The target was a bacterial YciI family protein, or possibly one domain of it: MKYVCLGYIEEKKWETMSASGRNDFIDTCFAYDDVLRKEGRFIGGEALQSSRNAVTLQWKNGKVSITEGPYAETKEQLGGILILEARDLNHAIQLMSKHPGVKAGPFEIRPAEDLTGMILDSERRRSERGNEPERSGT

The starting design was a 75-residue minibinder: MVKEVKTYYDYVVYVDEKFPDYELLLFDWGNMDFDSDDDDNTIDITEIIKYKGKYYKIYWYKSPKEGKLYIYELN

The site was mostly helical, with hydrophobic target residues such as F25, Y32, V35 and P100 set among charged ones such as D24, D34, K38, K98 and K103. The binder laid its first helix against target Y32 and V35, ran its second strand past target Q94 to K103, and reached target D24 and F25 with the loop that followed. All structures here were predicted, and every binding outcome was computed from them, not measured. Each design was made from the template, meaning the best design so far, initially the starting sequence.

S36A, in that binder loop, left predicted binding about the same. The serine had only brushed target S18, S20 and G21, and alanine made no lasting contact, so there was apparently little to lose. The edit was not kept.

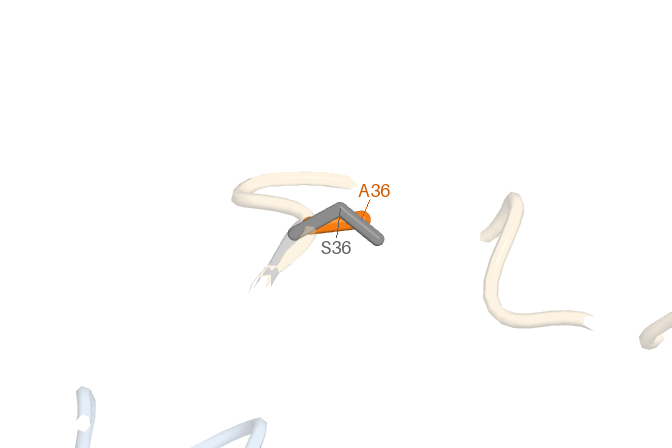
The S36A edit, with the old side chain gray and the new one orange; target residues, blue in the close-ups, are too distant to appear here. Dashes in these pictures mark polar contacts in a single prediction; some don't hold up in repeat predictions, and the text doesn't count them.

E17D, in the first helix, made no real difference to predicted binding and was also set aside. The glutamate had formed a salt bridge with target K38, which the shorter aspartate did not keep. That ion pair seemed dispensable, as those exposed to water often are.

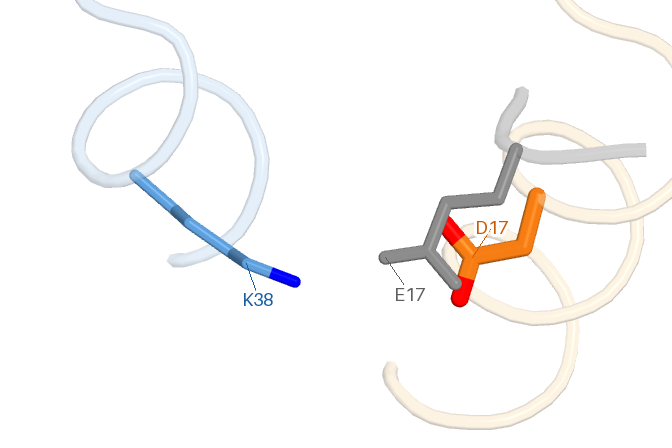
The E17D edit beside target K38.

V13K, a turn earlier, was predicted to impair binding. Valine had rested against target V35, whereas the lysine variant could not be placed reliably. Putting a charge on a hydrophobic contact, near target K38, was a plausible cause.

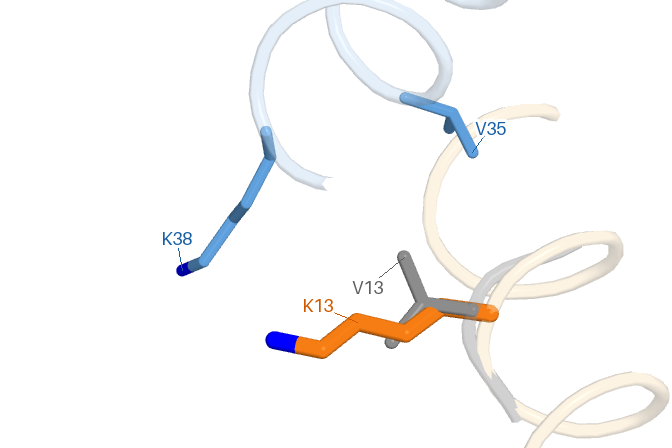
The V13K edit with target V35 and K38.

Predicted binding also suffered with Y9R, in the same helix. The tyrosine had covered target A31, D34 and V35, and with arginine no dependable binding mode emerged. A broad ring probably suited this surface better than a flexible cation, despite the nearby acid.

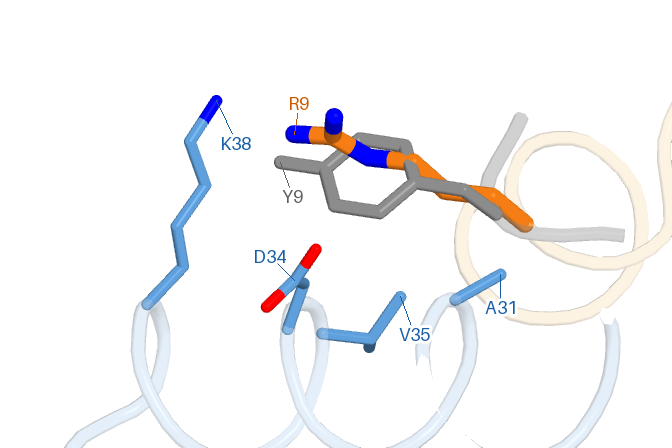
The Y9R edit with target A31, D34, V35 and K38.

The loop edit M32F was predicted to impair binding. Methionine had lain against target K103, and the phenylalanine variant had no well-defined position on the target. The old contact did not explain why this ring was unwelcome.

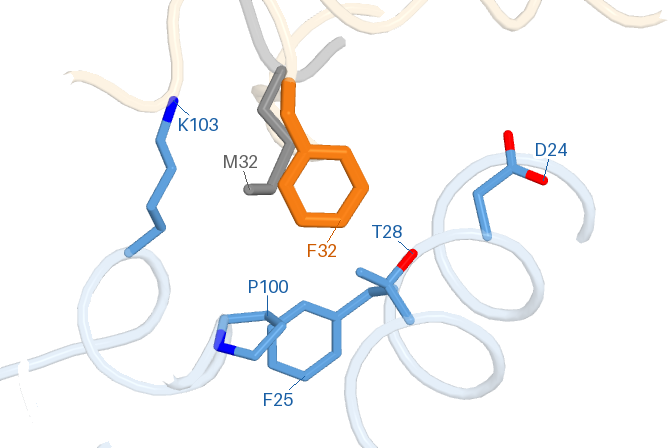
The M32F edit with target D24, F25, T28, P100 and K103.

Combining Y8F in the first helix with M32F impaired predicted binding severely. The modelled complex was uncertain, but since M32F alone had cost less, Y8F probably added damage. Binder Y8 had nestled among target T28, Y32 and P100 and hydrogen bonded to the backbone of target K98. Phenylalanine keeps the ring but lacks the hydroxyl for such a bond.

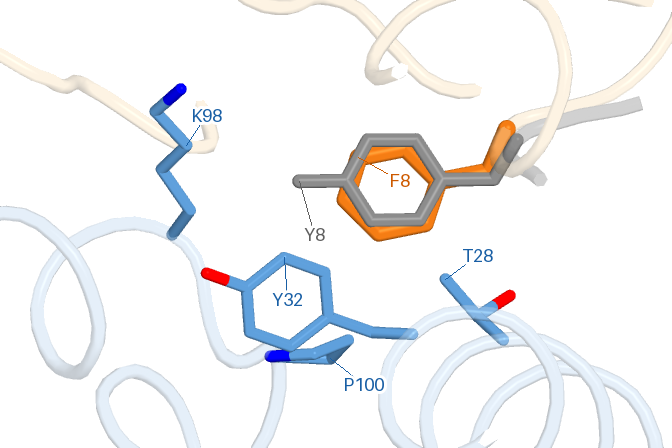
The Y8F edit with target T28, Y32, K98 and P100.

N41Q, further along the loop, was predicted to impair binding. Asparagine had both touched target D24 and hydrogen bonded to it, while glutamine kept the contact without the bond. The extra methylene presumably moved the amide out of position.

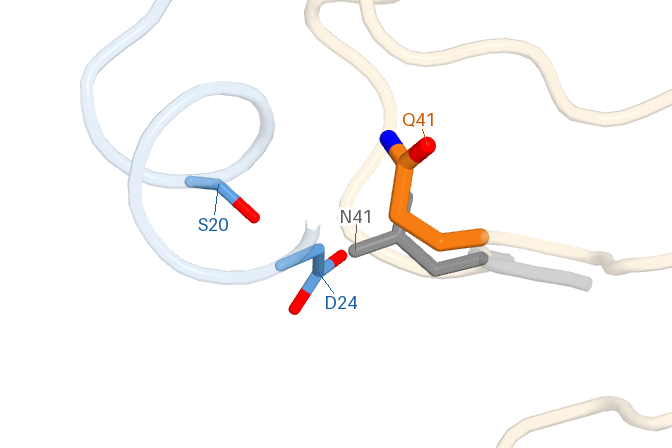
The N41Q edit with target S20 and D24.

A large loss of predicted binding followed L24S in the second strand together with D38M in the loop. Binder L24 had leaned on target Q94 and made a backbone hydrogen bond with it, whereas binder D38 had only grazed target S20. No trustworthy pose remained. Losing the leucine's bulk seemed the likelier cause, although the edits were not separated.

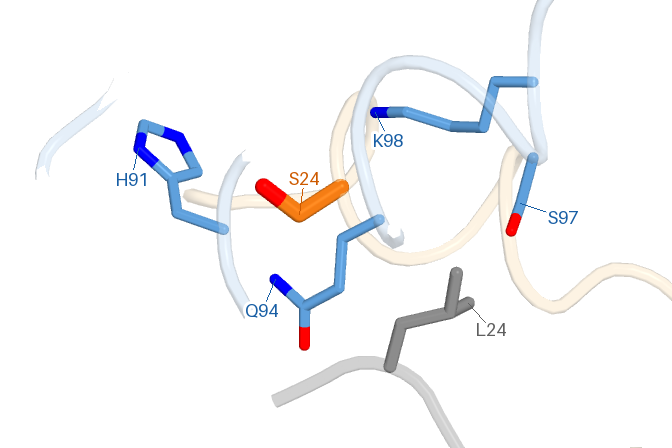
The L24S edit, laid onto the template's pose, with target H91, Q94, S97 and K98.

E17D with L24K was predicted to impair binding greatly, again leaving the binder's placement unresolved. Giving up the salt bridge to target K38 had been harmless alone, which pointed to L24K. Lysine may have fitted poorly against target Q94, and it would bring a positive charge toward target K98.

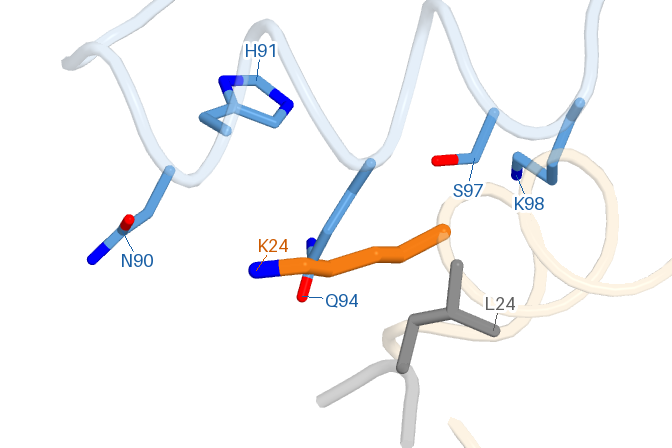
The L24K edit, laid onto the template's pose, with target N90, H91, Q94, S97 and K98.

M32Q impaired predicted binding. Glutamine is about as long as methionine, but the variant found no convincing pose. Reach alone was apparently not enough to replace the contact with target K103.

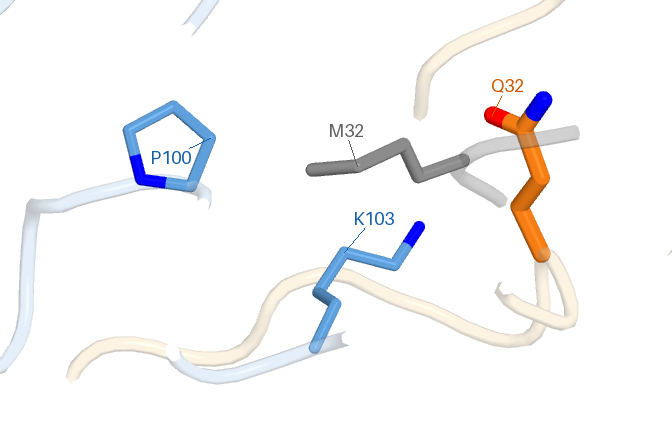
The M32Q edit with target P100 and K103.

Y9F paired with M32S was likewise predicted to impair binding. One edit took the hydroxyl from the ring lying on target A31, D34 and V35, and the other shortened the side chain that met target K103. With no reliable structure and neither edit tested alone, the loss could not be apportioned. The starting sequence remained the template.

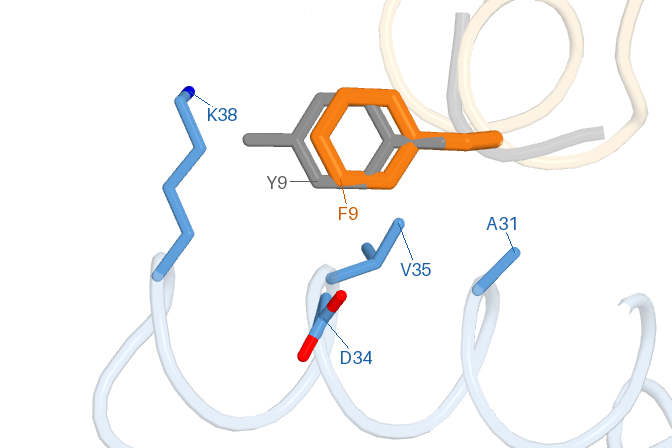
The Y9F edit with target A31, D34, V35 and K38.

F34W, in the loop, was predicted to improve binding, and this design became the template. Tryptophan kept the phenylalanine's contacts with target G21, D24 and F25 and extended to target P100 and K103, so the larger ring probably helped by bridging the two patches. Binder D37 also gained a hydrogen bond to target S18, while binder N41 lost its bond to target D24.

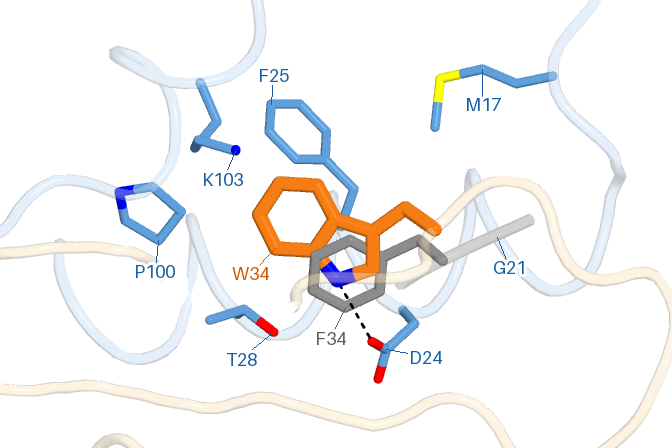
The F34W edit with target G21, D24, F25, P100, K103 and their neighbours.

S36P impaired predicted binding and was dropped. In this template, binder S36 had a backbone hydrogen bond with target S18. Proline instead touched target T16 and M17, and the bond from binder D37 to target S18 vanished too. Lacking an amide hydrogen and restricting the backbone, proline may have upset this polar arrangement.

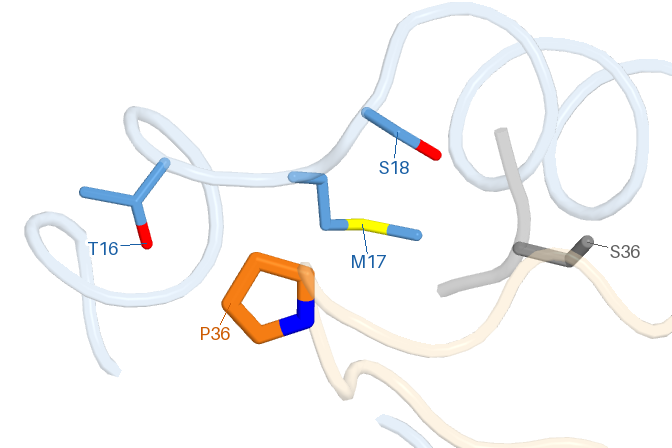
The S36P edit, with the old binder laid onto the new pose, beside target T16, M17 and S18.

V12R, in the first helix, improved predicted binding and joined F34W in the template. Like valine, arginine lay against target Y32 and V35, though it brought its charge near target K98. Binder D16 lost its salt bridge to that lysine and settled against target E39, while binder N41 regained its bond to target D24 and binder D37 lost its bond to target S18. Arginine's long stem may have preserved the hydrophobic packing, but the contacts did not clearly explain the gain.

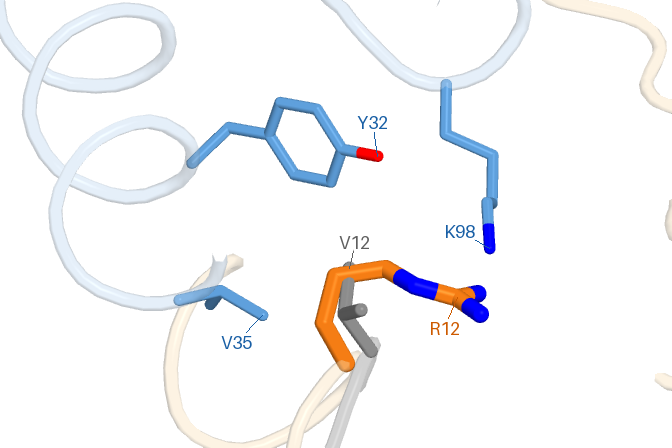
The V12R edit with target Y32, V35 and K98.

Y22F, in the loop before the second strand, was predicted to impair binding and was not retained. Tyrosine had hydrogen bonded to target K98, whereas phenylalanine merely skimmed target Q94 and K98. Binder R12 moved against that lysine, and binder D16 lost its packing with target E39. The hydroxyl appeared to be the useful feature.

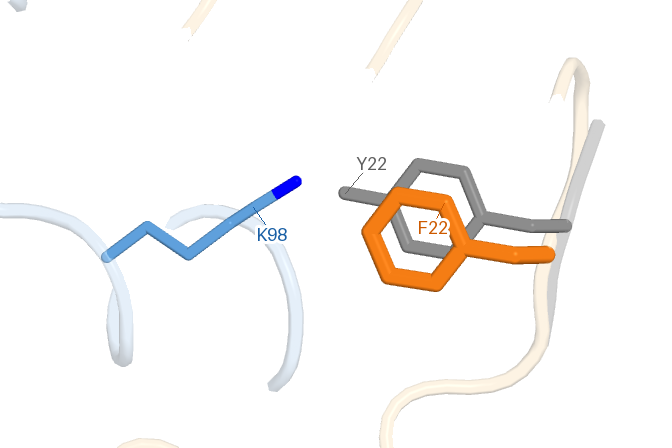
The Y22F edit beside target K98.

Together, the adjacent loop edits M32H and D33P were predicted to improve binding, and both were carried forward. Methionine had by now been only just in reach of target K103, but histidine fitted against target F25, P100 and K103 and hydrogen bonded to the backbone of that proline. Binder D33 had made no consistent contact, while its replacement sat on target D24, F25 and T28.

Elsewhere, binder W34 gained contact with target I9 and a backbone hydrogen bond with target K13, and binder D21 formed a salt bridge with target R87. Binder W29 gave up its bond to target S97 and its packing against target K98 and H99. The loop seemed to have reseated more snugly, though neither edit could be credited alone.

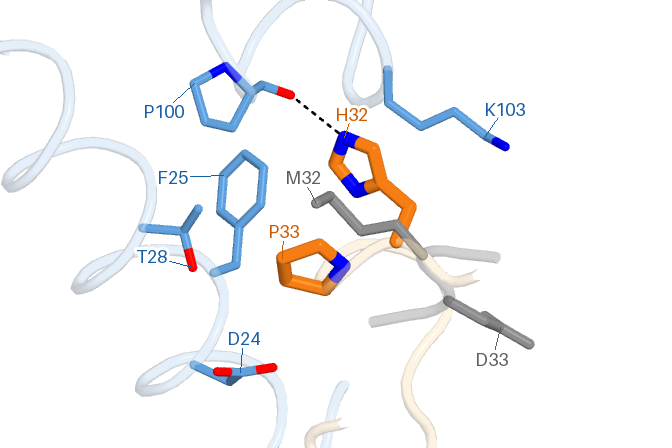
The M32H and D33P edits with target D24, F25, T28, P100 and K103.

Predicted binding fell sharply with P33G, so the template stood. Glycine lost the proline's hold on target D24, F25 and T28, making only glancing contact with target M17 and G21. The salt bridge from binder D21 to target R87 also went, as did packing of the first helix on target K38 and E39. New contacts of binder R12 with target K98 and binder W29 with target K103 did not compensate. Proline had probably supplied both a nonpolar surface and a stiffer loop.

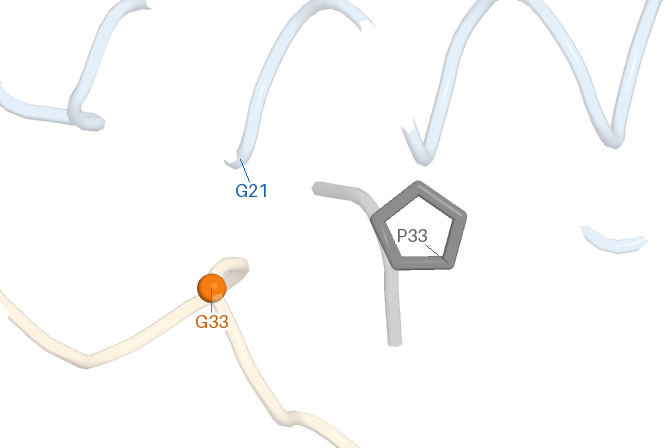
The P33G edit, with the old binder laid onto the new pose, near target G21.

D21A, in the loop before the second strand, was predicted to impair binding severely. Alanine removed the carboxylate that paired with target R87, and the binder could no longer be positioned with confidence. Unlike the salt bridge at binder E17, this one appeared to be an anchor.

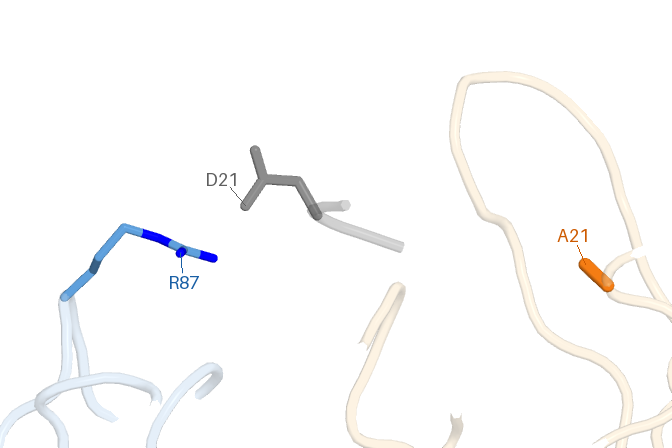
The D21A edit, laid onto the template's pose, beside target R87.

The best design carried V12R, M32H, D33P and F34W, had a confidently modelled interface, and was predicted to bind far better than the start: MVKEVKTYYDYRVYVDEKFPDYELLLFDWGNHPWDSDDDDNTIDITEIIKYKGKYYKIYWYKSPKEGKLYIYELN

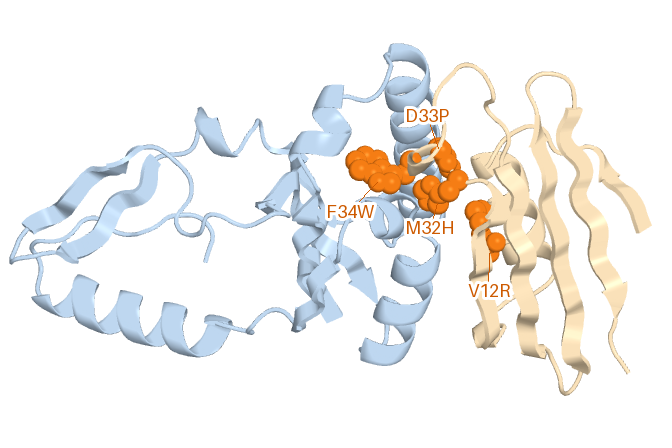
The final complex, with the target pale blue, the binder pale orange and the side chains that differ from the start as orange spheres.

Against this target, the predictions favored a binder loop that gathered rings around target F25. Histidine at 32 and proline at 33 worked as a pair, and tryptophan at 34 ended up among target I9, K13, W14, M17, F25, K103 and A104. Along the binder's first helix they favored tyrosines at 8 and 9, arginine over valine at 12, and valine over lysine at 13. Further along the binder they favored aspartate at 21 for target R87, a tyrosine hydroxyl at 22 for target K98, and probably leucine at 24 for target Q94.

The binder changes to avoid, by these predictions, were positive charge at 9 or 13, phenylalanine or glutamine at 32, glycine at 33, proline at 36, a longer amide at 41, and loss of the acid at 21 or the hydroxyl at 22. Paired edits also argued against polar residues at 24 and against removing the hydroxyl at 8. A shorter acid at 17 and alanine at 36 were tolerated, at least in the starting design.